Shaping a nanobody against a PepSY domain-containing protein

The starting design is a 118-residue nanobody that rests its three binding loops, CDR1 to CDR3, against a helix and a neighbouring loop of a PepSY domain-containing protein from Alphaproteobacteria. Every structure and effect on binding described here comes from computation, with outcomes judged by an interface score rather than by experiment.

Target sequence: MRTLFAAAVVAALTLTAAPQAFASGVTLTPETEAAIRTKLTAEGYDVSKIKTEDGLYEAYVRTKDGKKQELFLDQTLTVVRTKTQN

Starting nanobody: EVQLVESGGGLVQPGGSLRLSCTASGMIFRIILMGWYRQAPGNQRELAATILGGGTTLYADSVKGRFTISRDKNTVYLQMNSLKPEDTAVYYCHLIARDRSGKPGNYWGQGTQVTVSS

Numbering runs sequentially along each chain, not by an antibody scheme. At one end of the target helix, Glu31 forms hydrogen bonds with the binder's Gly54 and Thr56. The binder's Ile32, Leu52, Ile96, Arg98, Pro104 and Asn106 line the helix as far as target Ala42, while its Leu47 and Leu58 meet target Thr76 and Leu77 in the loop. Each candidate mutates the running best, initially this design.

What happens when proline 104 goes to valine and asparagine 106 to glutamate? In CDR3, the proline lies against target Thr41 and Ala42, and the asparagine against Ala42. The candidate is far inferior by the score, and no reliable pose emerges. Losing the rigid proline may loosen the loop, but either mutation could be responsible.

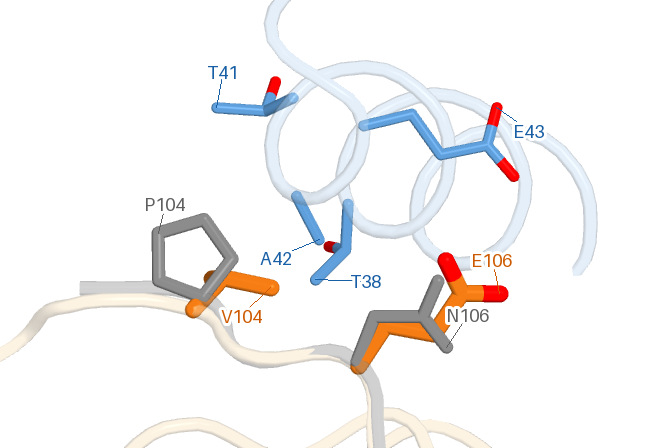
Proline 104 to valine and asparagine 106 to glutamate, laid onto the earlier pose by target Thr41, Ala42 and Glu43, with old side chains gray, new ones orange and target residues blue. Only one of the repeated predictions is pictured each time, with dashes for its possible hydrogen bonds; some don't hold up in repeat predictions, and the text doesn't count them.

How does CDR2 respond to glycine 55 to alanine with leucine 58 to proline? The glycine grazes target Glu31, and the leucine rests on target Leu77. The modelled interface deteriorates sharply, leaving the binder's placement uncertain. Both mutations restrict the backbone, and proline also removes an amide hydrogen, so either might distort the loop.

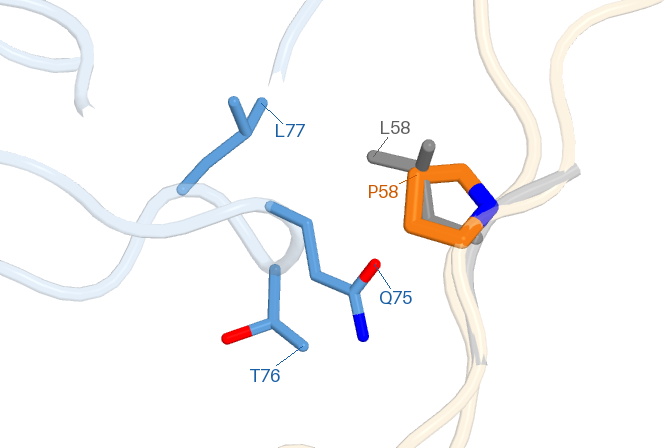
Leucine 58 to proline, laid onto the earlier pose beside target Gln75, Thr76 and Leu77.

What about proline 104 to arginine alone, replacing the ring that meets target Thr41 and Ala42? This is expected to be a much weaker binder, with no dependable pose. A compact, backbone-stiffening residue probably suits these small target side chains better than a long, flexible, charged one.

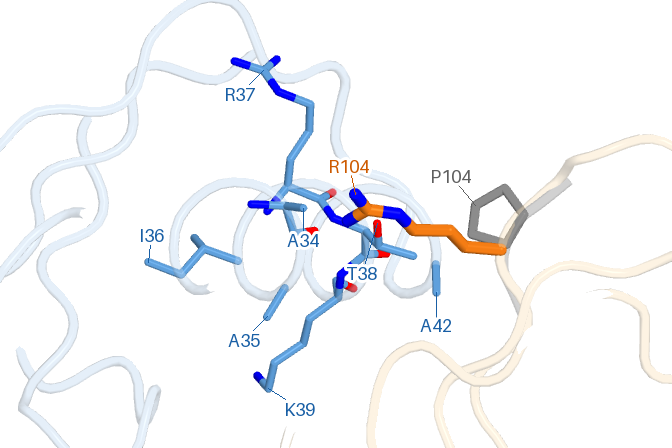
Proline 104 to arginine, laid onto the earlier pose near target Ala35, Thr38, Lys39 and Ala42.

What does glycine 55 to aspartate do at the edge of target Glu31? By the score it is far inferior, and the complex cannot be placed with confidence. A negative charge could repel the glutamate, or the turn may simply need the backbone freedom of glycine.

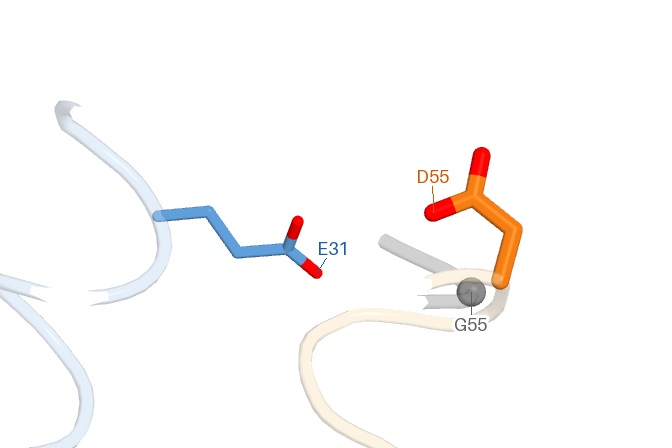
Glycine 55 to aspartate, laid onto the earlier pose next to target Glu31.

How does glycine 54 to histidine fare together with asparagine 106 to leucine? The glycine's backbone hydrogen-bonds to target Glu31, and the asparagine touches target Ala42. The modelled interface deteriorates, and again the pose is unreliable. Histidine might crowd the CDR2 turn, though its effect cannot be separated from the leucine's.

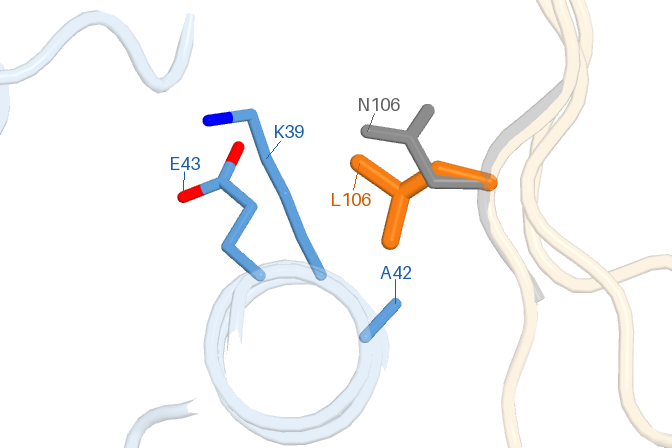
Asparagine 106 to leucine, laid onto the earlier pose near target Lys39, Ala42 and Glu43.

Does it matter if leucine 58, which contacts target Leu77, is mutated to its isomer isoleucine? The candidate is superior by the score and becomes the running best. Ile58 reaches target Gln75 and Thr76 as well as Leu77, and the binder's Tyr59 gains a backbone hydrogen bond to Gln75. Isoleucine branches closer to the backbone, which may help this stretch settle against the target loop.

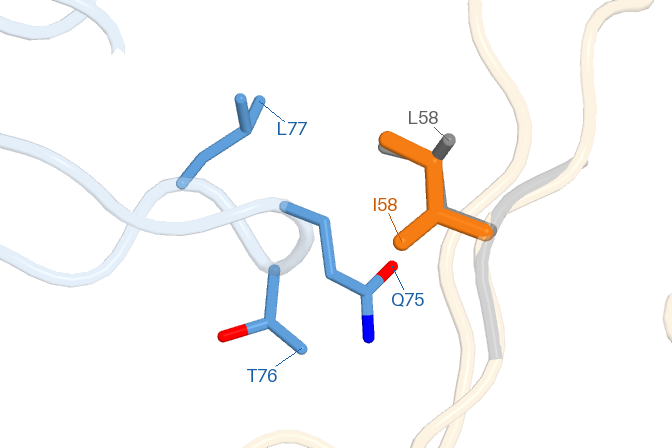
Leucine 58 to isoleucine beside target Gln75, Thr76 and Leu77, with the old binder laid onto the new pose.

What follows from arginine 98 to lysine, given that this CDR3 arginine both presses against target Thr38 and hydrogen-bonds to it? The result is expected to be a stronger binder, and Lys98 is carried forward with Ile58. The lysine keeps the packing but loses the hydrogen bond, so the contacts do not explain the gain. Its slimmer tip may just be easier to accommodate.

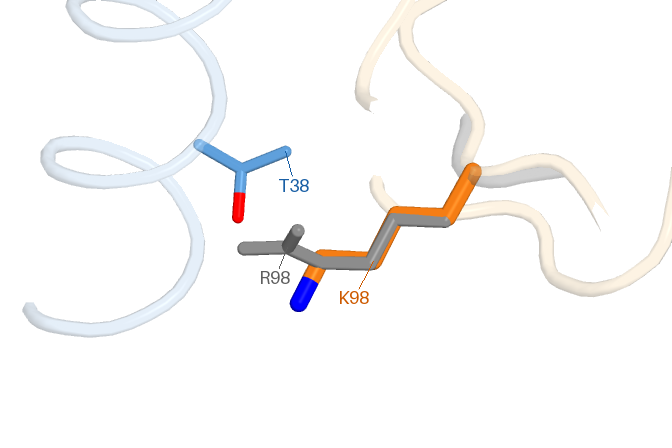
Arginine 98 to lysine at target Thr38.

What if two side chains shrink, through tyrosine 59 to serine and isoleucine 96 to valine? The tyrosine's backbone bonds to target Gln75, and the isoleucine, in CDR3, lies across target Thr38 and Lys39. This pair is inferior by the score. Ser59 keeps the backbone bond and Val96 keeps both neighbours, so no lost contact accounts for it, though valine may fill the space less snugly.

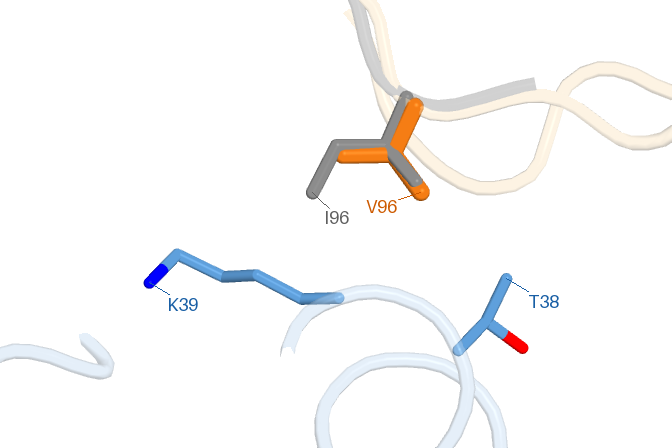
Isoleucine 96 to valine against target Thr38 and Lys39.

How do glycine 55 to tyrosine and glycine 105 to lysine play out? In the running best, Gly55 makes a backbone hydrogen bond to target Glu31, while Gly105 only brushes target Ala42. A much weaker binder is expected, and no trustworthy pose is found. Either glycine could matter, but alanine, aspartate and tyrosine at 55 have now all accompanied a lost pose, suggesting a turn that needs glycine whatever the charge.

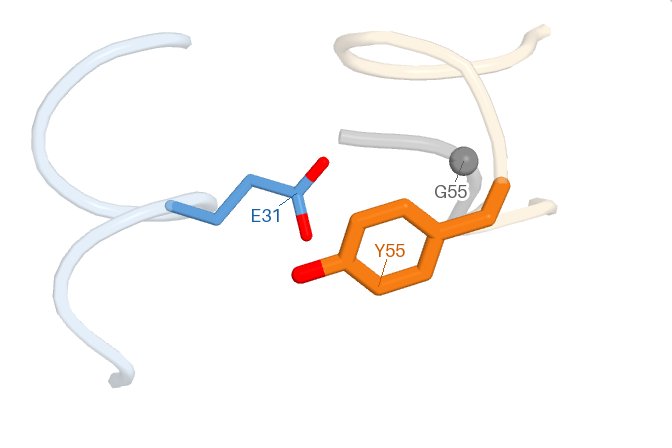
Glycine 55 to tyrosine, laid onto the earlier pose next to target Glu31.

What comes of leucine 52 to tyrosine with isoleucine 58 to valine? The CDR2 leucine covers target Glu31, Thr32 and Ala35, and the isoleucine now meets target Gln75 and Leu77. The modelled interface deteriorates greatly. Tyr52 keeps the same neighbours, but Val58 loses Leu77 and scarcely reaches Gln75, and the backbone bonds from binder Gly55 and Tyr59 disappear. Binder Tyr37 gains a hydrogen bond to the backbone of target Thr76, and binder Pro104 gains contact with target Thr38. This suggests the nanobody shifts, whether from the bulkier tyrosine, the shorter valine or both.

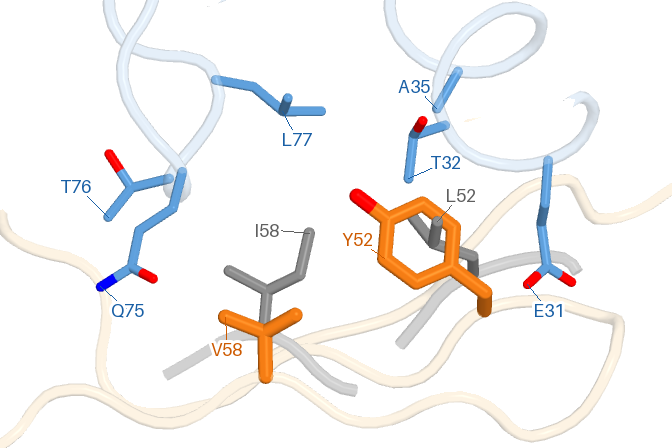
Leucine 52 to tyrosine and isoleucine 58 to valine, with target Glu31, Thr32, Ala35, Gln75, Thr76 and Leu77.

What does isoleucine 96 to valine do by itself, where it meets target Thr38 and Lys39? It proves far inferior by the score. Valine still touches both residues, so the contacts hide the cause, which may be looser packing from one fewer carbon. The loss was smaller when Ser59 came with it, hinting that serine helps in that setting.

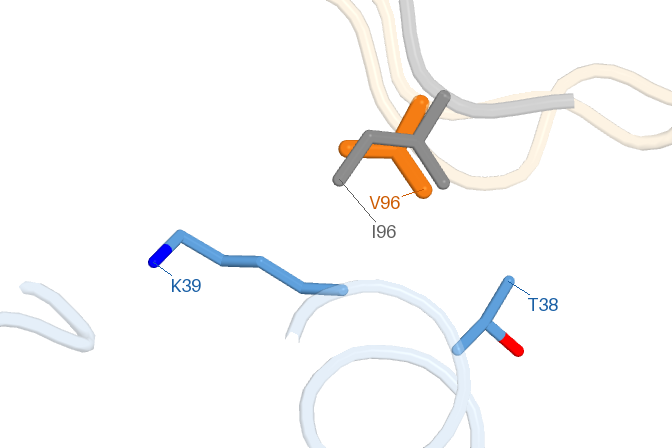
Isoleucine 96 to valine, shown with target Thr38 and Lys39.

What results from isoleucine 58 to leucine combined with asparagine 106 to aspartate? The isoleucine contacts target Gln75 and Leu77, while the asparagine now just skims target Ala42 and Glu43. The candidate is expected to be a far weaker binder. Leu58 retains only Leu77, and binder Tyr59 loses its bond to Gln75, undoing the earlier gain. Asp106 also puts a negative charge near Glu43, which may add to the cost.

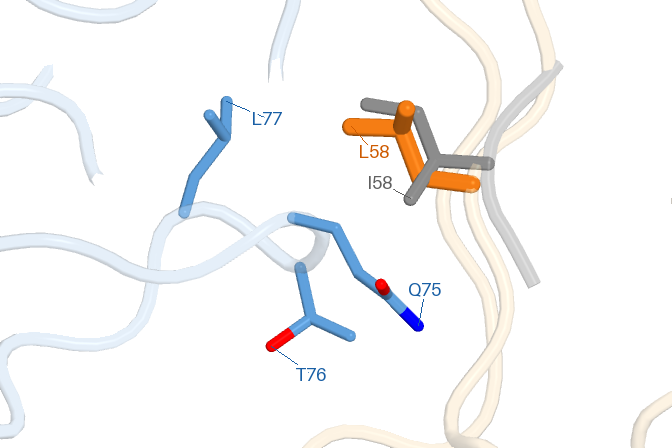
Isoleucine 58 to leucine beside target Gln75, Thr76 and Leu77.

And if asparagine 106 to aspartate is paired with proline 104 to valine? The asparagine lightly touches target Ala42 and Glu43, and the proline sits on target Thr41 and Ala42. Here the modelled interface deteriorates severely. Val104 trades Thr41 for target Thr38, Asp106 only grazes Ala42, and the binder's Ile96 and Lys98 both lose their hold on Thr38. Although the mutations are not separated, this fits a role for proline in positioning CDR3.

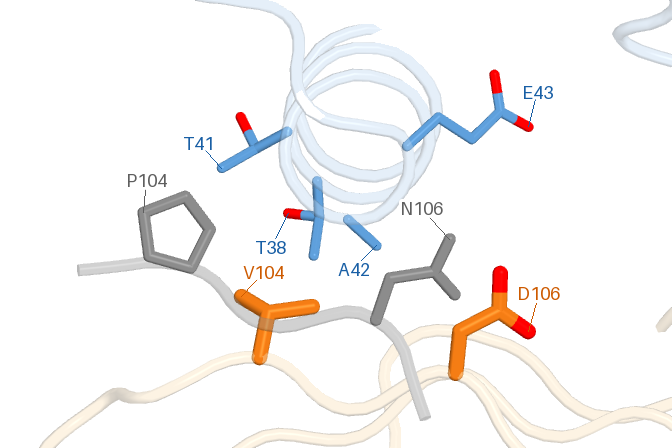
Proline 104 to valine and asparagine 106 to aspartate, with target Thr38, Thr41, Ala42 and Glu43.

Where do tyrosine 59 to serine and asparagine 106 to glutamate lead? The tyrosine bonds through its backbone to target Gln75, and the asparagine sits at the fringe of target Ala42 and Glu43. The modelled interface improves, and both mutations join the running best. Ser59 preserves the backbone bond, which needs no aromatic ring. Glu106 packs against Glu43 despite their like charges, perhaps because its length allows contact while the charged tip stays in water. Neither mutation is tested alone, so the credit stays with the pair.

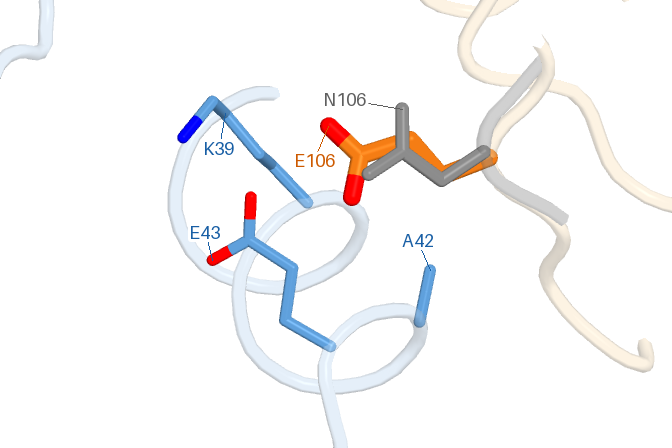
Asparagine 106 to glutamate near target Lys39, Ala42 and Glu43.

What is the effect of isoleucine 96 to alanine, leaving only a methyl group where the side chain spanned target Thr38 and Lys39? A weaker binder is expected. Ala96 hardly reaches Thr38, and binder Lys98 loses its packing there too. Binder Leu33 gains contact with target Ala35 and binder Thr56 a backbone bond to target Glu31, apparently without compensating. As with valine, a smaller residue seems to leave this patch underfilled.

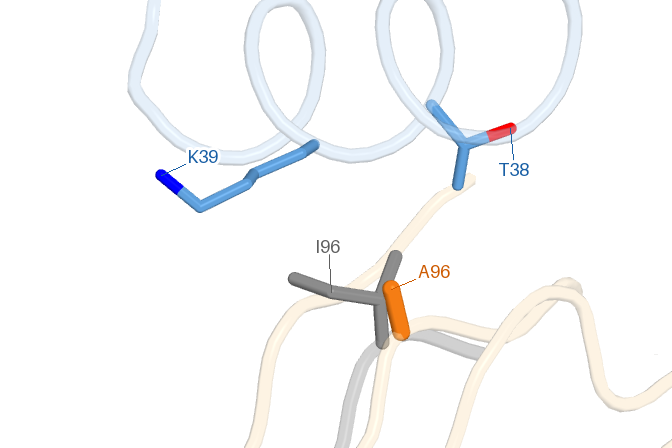
Isoleucine 96 to alanine facing target Thr38 and Lys39.

How about isoleucine 32 to arginine with histidine 94 to glutamine? The CDR1 isoleucine rests on target Ala35 and Thr38, and the CDR3 histidine grazes target Lys39. By the score, the candidate is inferior. Arg32 contacts target Ala34 and Thr38 and hydrogen-bonds to the latter, Gln94 stays peripheral, and binder Thr56 gains a backbone bond to target Glu31. However, binder Leu52 leaves Ala35, Lys98 leaves Thr38, and Ser59 loses its bond to target Gln75. The new polar contacts may not repay the disturbed packing, though neither mutation can be blamed alone.

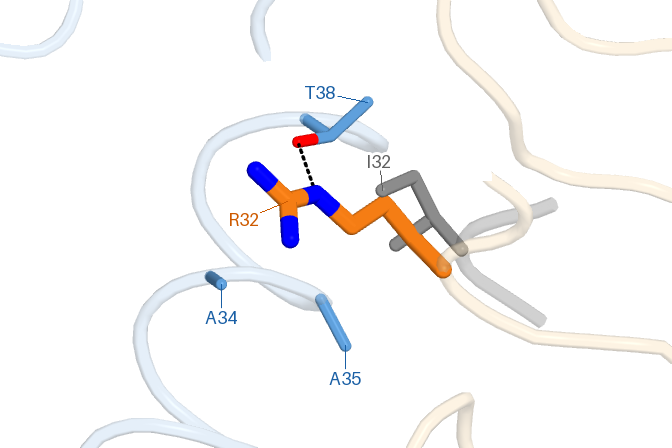
Isoleucine 32 to arginine by target Ala34, Ala35 and Thr38.

What does glutamate 106 to tyrosine bring, removing a negative charge that lies against target Glu43? The candidate is far inferior by the score and has no credible pose. Relieving like charges is no guarantee of a gain, and the bulky ring may fit poorly at this end of the helix.

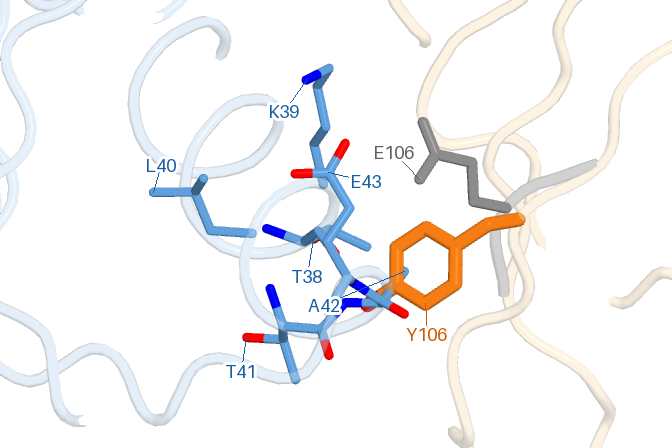
Glutamate 106 to tyrosine, laid onto the earlier pose along target Thr38 to Glu43.

The best design overall carries leucine 58 to isoleucine, tyrosine 59 to serine, arginine 98 to lysine and asparagine 106 to glutamate. It is expected to be a much stronger binder than the starting design, and its interface is modelled with confidence.

Final nanobody: EVQLVESGGGLVQPGGSLRLSCTASGMIFRIILMGWYRQAPGNQRELAATILGGGTTISADSVKGRFTISRDKNTVYLQMNSLKPEDTAVYYCHLIAKDRSGKPGEYWGQGTQVTVSS

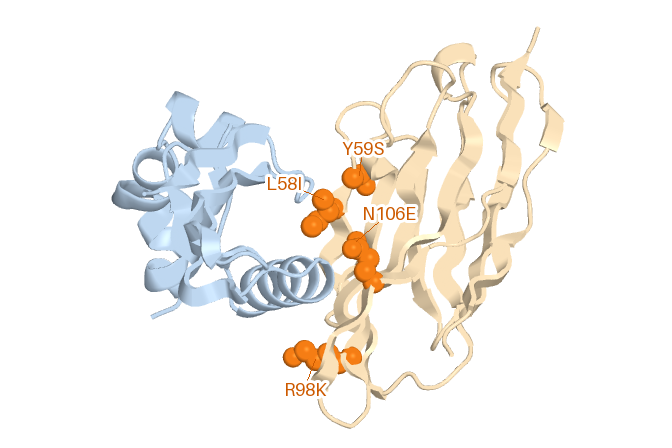
The whole final complex, with the target pale blue, the binder pale orange and the side chains that differ from the start as orange spheres.

Against this target, the predictions favor close, medium-sized nonpolar packing along the helix: binder Ile32 and Leu52 around target Ala35, and a full isoleucine at 96 across target Thr38 and Lys39. They prefer lysine to arginine at binder position 98, and retain Pro104 over target Thr41 and Ala42. Target Glu31 is best met by hydrogen bonds from the binder's Gly54, Gly55 and Thr56. At the target loop, they favor binder Leu47 on Thr76, Ile58 on Leu77 and a backbone bond from position 59 to Gln75, with Ser59 and Glu106 supported as a pair.

The predictions argue against replacing the binder's Gly55 or Pro104, shrinking Ile96, or putting tyrosine at 106, and more tentatively against bulky residues at 32, 52 and 54. Throughout, they favor side-chain fit and preserved loop shape over added side-chain hydrogen bonds or simple charge rules.